Mutating a nanobody against a pyrimidine dimer DNA glycosylase

An arginine on one of the target's helices is the most distinctive residue of this site, with a positively charged tip, a long aliphatic stem and a glutamate next to it in the sequence. Around it lie a second arginine, a glutamine, a leucine and a glycine, with a tyrosine on a nearby loop. The target is a pyrimidine dimer DNA glycosylase from Bacillota, and the binder is a nanobody of 118 residues.

Target sequence: MRLWHQDIIELLPRQQLLGQHRECCALRGNGWGRKHETVDYVFRYSPYRLFAYHQLVMEEMMERGYRVSKEWLIAEYRGMKCPRYDTLNPVDLETPIYPEHNQDYLQECLWNLKAKGIDLPINKIK

Starting nanobody sequence: QVQLVESGGGLVQPGGSLRLSCVDSRSILEDADQNWYRQAPGKERELVAALFVDDDTKYADSVKGRFTISRDNAKNTVYLQMRDLKPEDTAVYYCNLEDVITGKPLPWGQGTQVTVSS

All structures and verdicts here come from computation, and none has been checked by experiment. Residues are numbered sequentially along each chain, not by an antibody numbering scheme. Each variant carries one mutation in the nanobody and is compared with the parent sequence, meaning the best design up to that point.

In the starting model, the nanobody's CDR1 loop forms salt bridges from Asp31 to target Arg14 and from Asp33 to target Arg22, the arginine described above. In CDR2, Phe52 rests against that same arginine and Val53 against target Leu18. The acidic run of Asp54, Asp55 and Asp56 follows, lying near the target's Gln15, Gly19 and Glu23. CDR3 brings Val100 to the target's Leu18 and Arg22, and Ile101 to its Leu18 and Tyr66.

Changing aspartate 31 to asparagine, in CDR1, is predicted to be helpful. The salt bridge with target Arg14 becomes a hydrogen bond to the same residue. Asparagine has nearly the shape of aspartate, and its amide oxygen can still accept a hydrogen bond from arginine. The contacts do not show why the neutral form does better, though an amide may cost less to pull out of water. Asn31 joins the parent sequence.

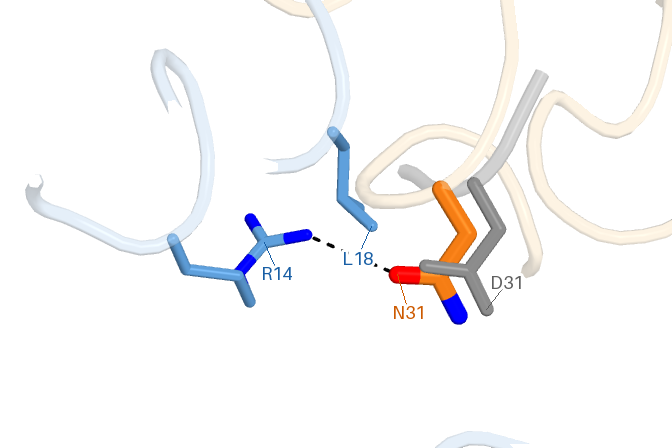
Aspartate 31 to asparagine beside target Arg14 and Leu18, with the old side chain in gray, the new one in orange and the target's residues in blue. Each close-up shows one of several predicted models, with close polar atoms joined by dashes; only those that persist from model to model count as bonds in the text.

In CDR2, phenylalanine 52 to leucine is predicted to be very harmful. The parent's ring lies against target Arg22, whereas the variant cannot be placed on the target with any confidence. An aromatic face suits an arginine, offering a flat surface for its stem and electron density for its charge. Leucine is also hydrophobic but lacks that face, which plausibly explains the loss. Phe52 stays.

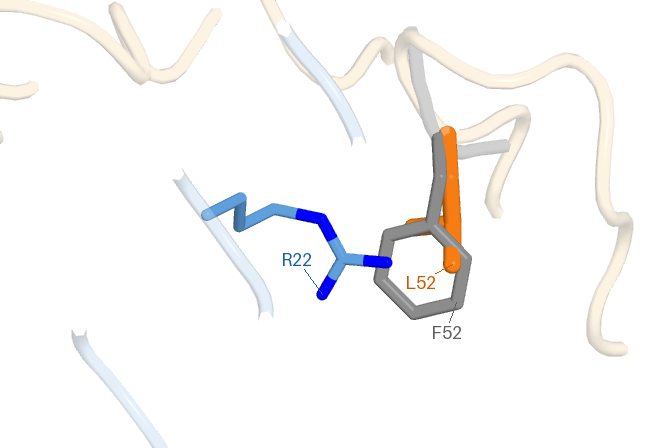
Phenylalanine 52 to leucine, shown with target Arg22.

The mutation of aspartate 54 to threonine, also in CDR2, is predicted to be severely harmful. Asp54 sits against target Gly19 and close to the like charge of target Glu23, so a neutral residue might seem a relief. Yet with threonine no reliable complex emerges. The carboxylate may matter more than the repulsion, perhaps because target Arg22 is nearby, or a branched side chain may disturb the loop. The mutation is dropped.

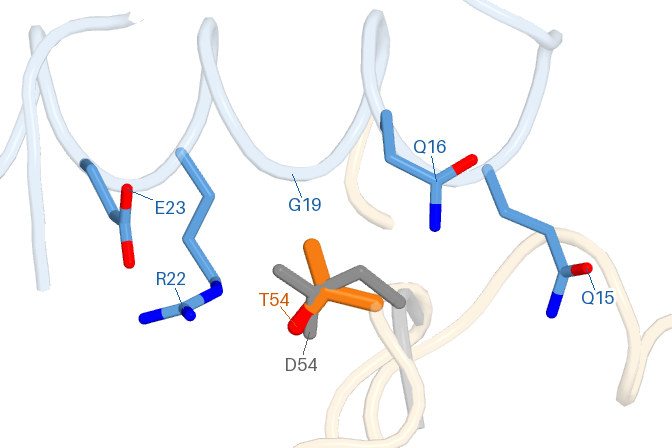
Aspartate 54 to threonine, with the variant laid onto the parent's pose near target Gln15, Gly19, Arg22 and Glu23.

Glycine 103 to methionine, a CDR3 mutation, is predicted to be helpful. The glycine has no consistent contact with the target, while the methionine reaches the target's Arg22 and Cys25. A flexible, nonpolar side chain is well suited to settling between an arginine stem and a cysteine, and the added packing is the likely benefit. It comes despite binder Asp54 losing its contact with target Gly19. The parent sequence now carries Asn31 and Met103.

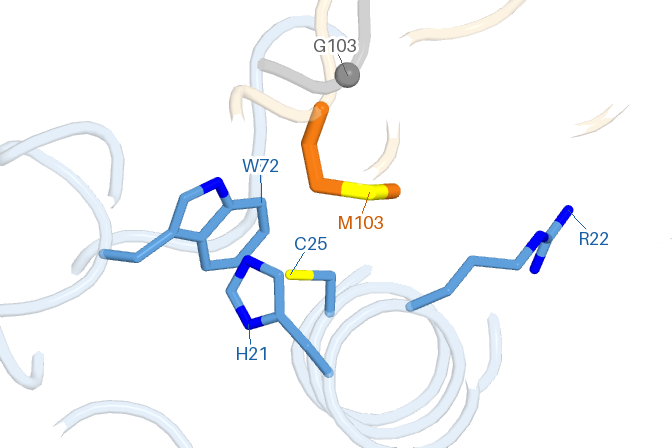
Glycine 103 to methionine among target His21, Arg22, Cys25 and Trp72.

Nearby in CDR3, isoleucine 101 to tyrosine is predicted to be harmful. In the current parent the isoleucine touches target Tyr66, and the larger ring extends this to the target's Leu18 and Arg67. Over in CDR2, however, Asp55 loses its hydrogen bond to target Gln15, and Asp54 moves away from target Glu23. The extra bulk seems to shift the whole binder, so that a local gain is paid for elsewhere. Ile101 is retained.

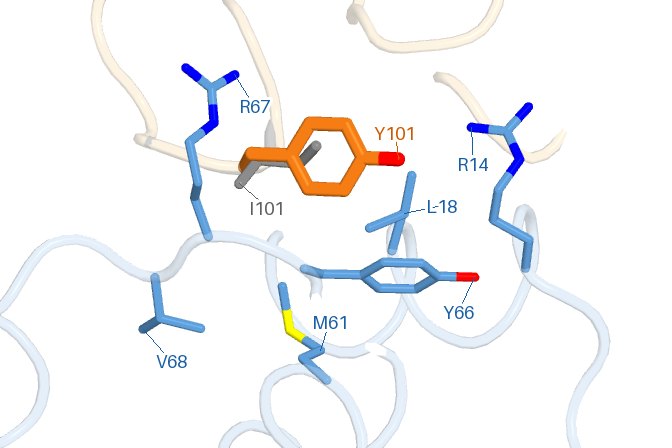
Isoleucine 101 to tyrosine, with target Leu18, Tyr66 and Arg67 among the surrounding residues.

For glutamate 30 to isoleucine in CDR1, the prediction is a harmless change, about level with the parent. Glu30 leans on target Arg14 and also makes a backbone hydrogen bond with it. Isoleucine gives up the packing but keeps the bond, which suggests that the main chain does the useful work here. With nothing gained, the parent sequence keeps Glu30.

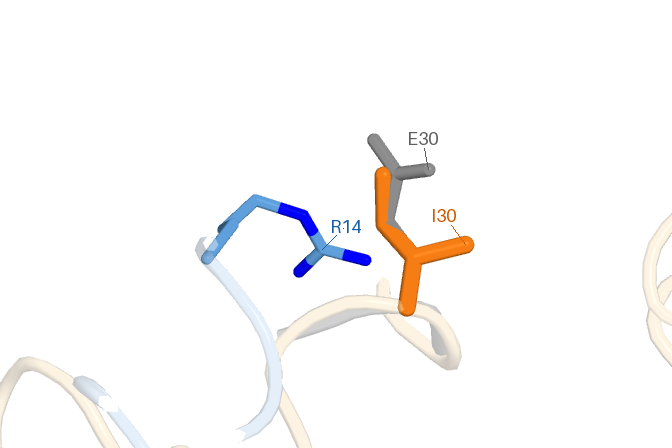
Glutamate 30 to isoleucine next to target Arg14.

Taking valine 53 to tyrosine in CDR2 is predicted to be strongly harmful. The valine nestles against target Leu18 and makes a backbone hydrogen bond with target Gln15. The tyrosine spreads over the target's Gln15, Leu18 and Gly19 and hydrogen bonds to the backbone of Gln15 and Gly19. CDR3 changes too, with Ile101 reaching the target's Leu18 and His21, and Met103 its Trp72. Meanwhile binder Asp55 loses its bond to target Gln15, and Asp54 leaves the vicinity of target Glu23. A ring this large probably forces the binder to reseat on the helix, and the new contacts do not make up for it. Val53 remains.

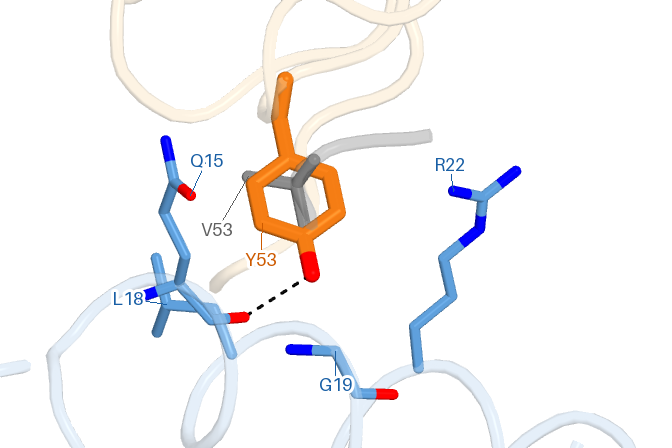
Valine 53 to tyrosine against target Gln15, Leu18, Gly19 and Arg22.

Back in CDR1, asparagine 31 to glycine is predicted to be very harmful. The hydrogen bond to target Arg14 disappears, and the glycine only grazes that residue and target Leu18. Binder Ile101 picks up a contact with target Leu18, but Asp55 no longer bonds to target Gln15. Both aspartate and asparagine offer the arginine an oxygen, so the position appears to need a polar side chain, and glycine may also loosen the loop. The parent sequence keeps Asn31.

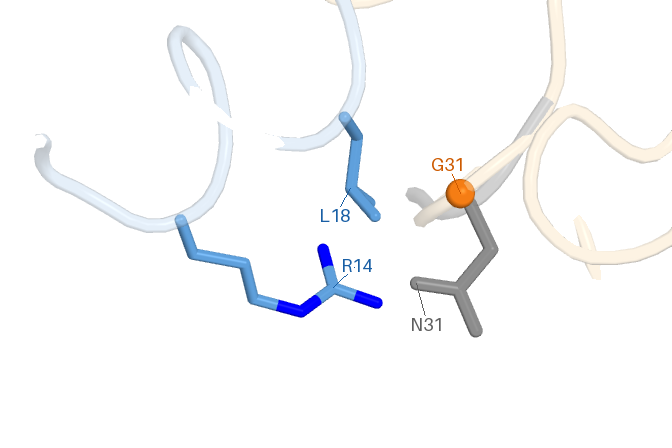
Asparagine 31 to glycine, shown with target Arg14 and Leu18.

A variant taking aspartate 55 to tyrosine in CDR2 is predicted to be harmful. The aspartate hydrogen bonds to target Gln15, whereas the tyrosine merely rests against it. Binder Val53 also loses its backbone hydrogen bond with that glutamine. The target's amide evidently does better with a short polar partner than under a ring, and Asp55 stays.

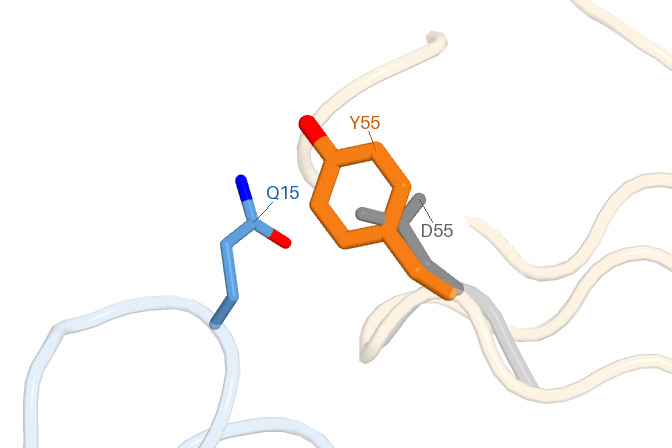
Aspartate 55 to tyrosine beside target Gln15.

In CDR1, aspartate 33 to asparagine is predicted to be severely harmful. Asp33 lies against target Arg22 and forms a salt bridge with it, but the asparagine is left with only a glancing contact. Since the two side chains are nearly the same size, the missing charge is the likely cause. The same swap is favorable at position 31, so the target's two arginines seem to have different needs. The mutation is not carried forward.

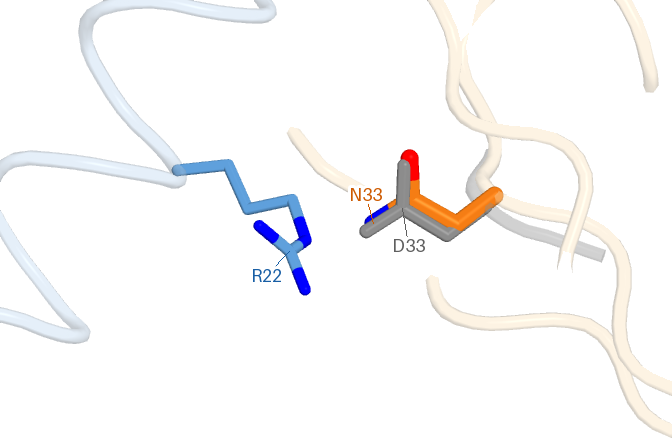
Aspartate 33 to asparagine facing target Arg22.

Trimming isoleucine 101 to valine in CDR3 is predicted to be harmless, with no real gain or loss. Valine keeps the contact with target Tyr66, and binder Asn31 adds one with target Leu18. Set beside the tyrosine variant, this suggests that a compact, branched hydrophobic residue is enough here, and one carbon fewer matters little. The parent sequence is unchanged.

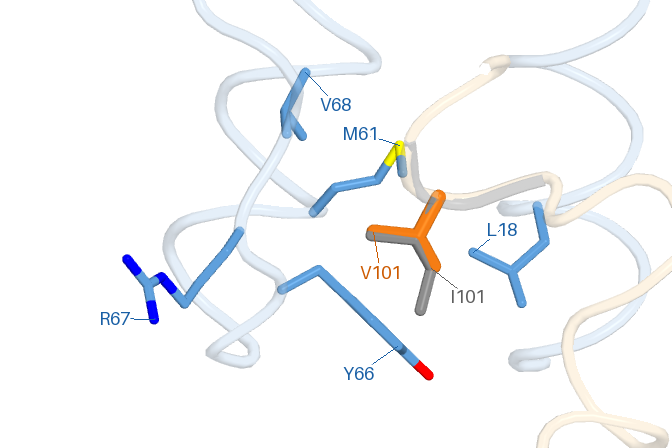
Isoleucine 101 to valine near target Leu18, Met61 and Tyr66.

One position earlier, valine 100 to isoleucine is predicted to be harmful. In the current parent the valine contacts target Leu18, and isoleucine keeps this while also reaching target Arg22. No contact is lost, so the contacts alone do not explain the result. The extra carbon may crowd an arginine that already has binder Asp33, Phe52 and Met103 around it. Val100 is kept.

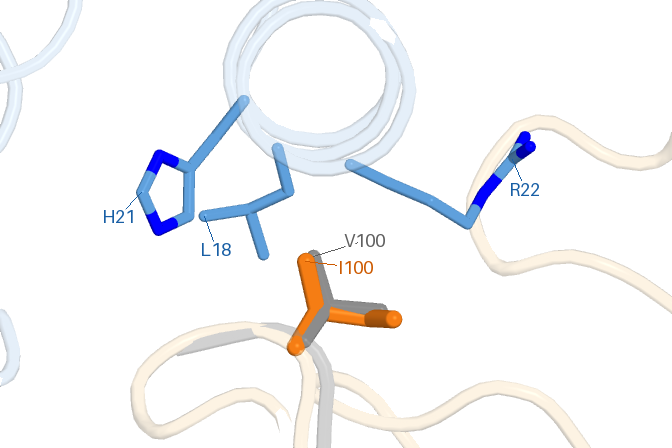
Valine 100 to isoleucine with target Leu18, His21 and Arg22.

Lengthening aspartate 54 to glutamate in CDR2 is predicted to be helpful. In the parent, the aspartate's only notable neighbor is the like-charged target Glu23. The glutamate is still close to that residue, but it also lies against target Gly19 and forms a salt bridge with target Arg22. Binder Asn31 gains a contact with target Leu18 as well. The additional methylene apparently lets the carboxylate reach the arginine, outweighing the repulsion. Glu54 enters the parent sequence alongside Asn31 and Met103.

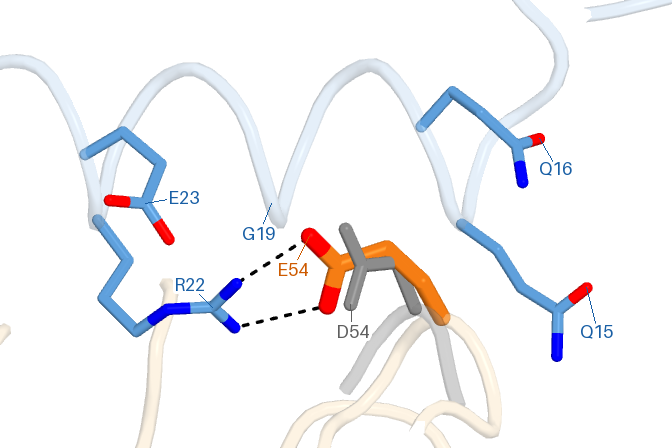
Aspartate 54 to glutamate near target Gly19, Arg22 and Glu23.

Further along CDR2, aspartate 56 to glutamate is predicted to be harmless, leaving the design about where it stands. Asp56 now forms a salt bridge with target Lys116, and the glutamate does the same. A lysine is long and flexible, so it can probably meet a carboxylate at either length. The parent sequence retains Asp56.

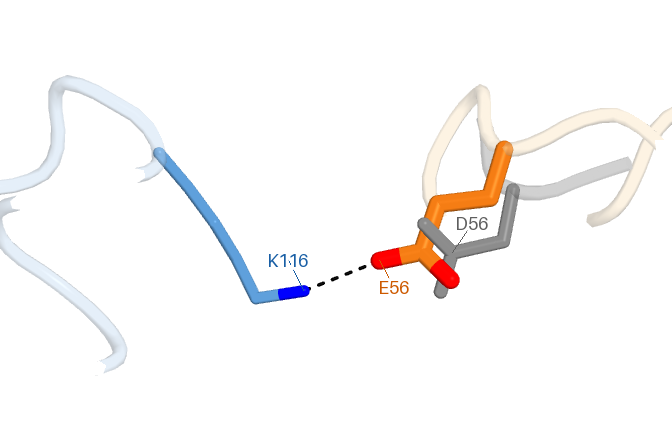
Aspartate 56 to glutamate, shown with target Lys116.

The CDR2 mutation of glutamate 54 to leucine is predicted to be very harmful. The parent's glutamate touches target Gly19 and pairs with target Arg22, while the leucine variant yields no trustworthy binding mode. Like threonine, leucine removes the charge near target Glu23, and like threonine it does badly. Taken together, the variants at this position point to a need for a carboxylate, preferably on the longer side chain. Glu54 stays.

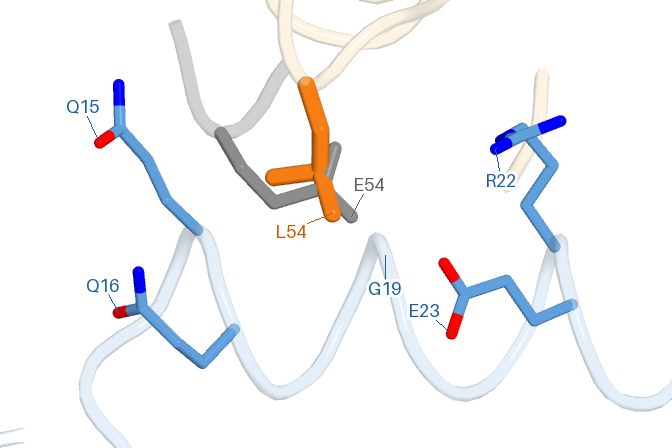
Glutamate 54 to leucine among target Gln15, Gly19, Arg22 and Glu23.

Near the start of CDR3, glutamate 98 to leucine is predicted to be harmless and makes no appreciable difference. Neither side chain makes lasting contact with the target, which probably explains why even a switch from charged to hydrophobic goes unnoticed. The mutation is not adopted.

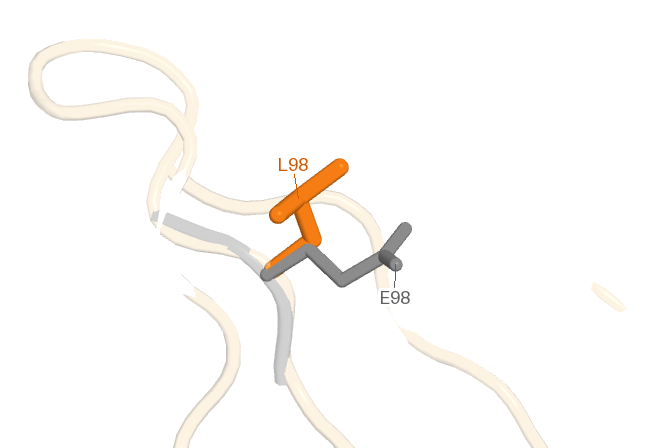
Glutamate 98 to leucine, with no target residue close enough to be drawn.

The best design overall carries three mutations: aspartate 31 to asparagine, aspartate 54 to glutamate and glycine 103 to methionine. It is predicted to be far better than the starting nanobody, and its interface is modelled with confidence. That model also shows a backbone hydrogen bond between binder Thr102 and target Ser69, and binder Pro105 resting on target Met80, though neither position is tested.

Final nanobody sequence: QVQLVESGGGLVQPGGSLRLSCVDSRSILENADQNWYRQAPGKERELVAALFVEDDTKYADSVKGRFTISRDNAKNTVYLQMRDLKPEDTAVYYCNLEDVITMKPLPWGQGTQVTVSS

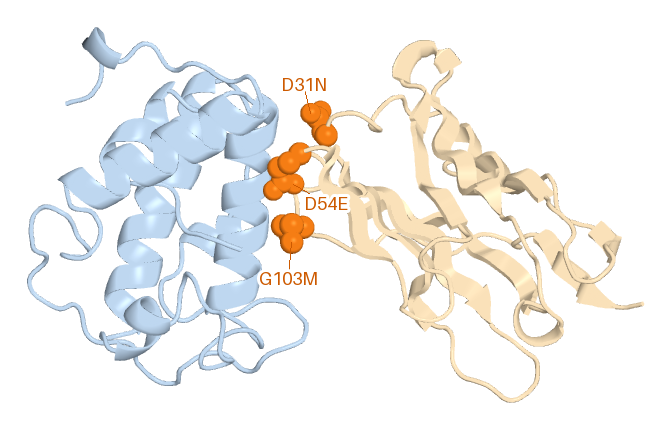
The whole final complex, with the target in pale blue, the binder in pale orange and the side chains that differ from the start as orange spheres.

The predictions favor a binder built around target Arg22, with an aspartate at 33 and a glutamate at 54 to pair with its charge, an aromatic ring at 52 against it, and a methionine at 103 that also reaches target Cys25. Target Arg14 is best served by a neutral hydrogen bond from asparagine at 31, supported by the backbone at 30. Target Gln15 suits an aspartate at 55, and target Lys116 accepts either acidic residue at 56. Over the target's Leu18 and Tyr66, the models prefer compact hydrophobic side chains: valine at 53 and 100, and isoleucine or valine at 101. They disfavor removing the charge at 33 or 54, even with target Glu23 so close to the latter, and they disfavor losing the ring at 52 or the side chain at 31. Added bulk at 53, 55, 100 and 101 is also best avoided, since the larger residues tried there all score lower even when they touch more of the target.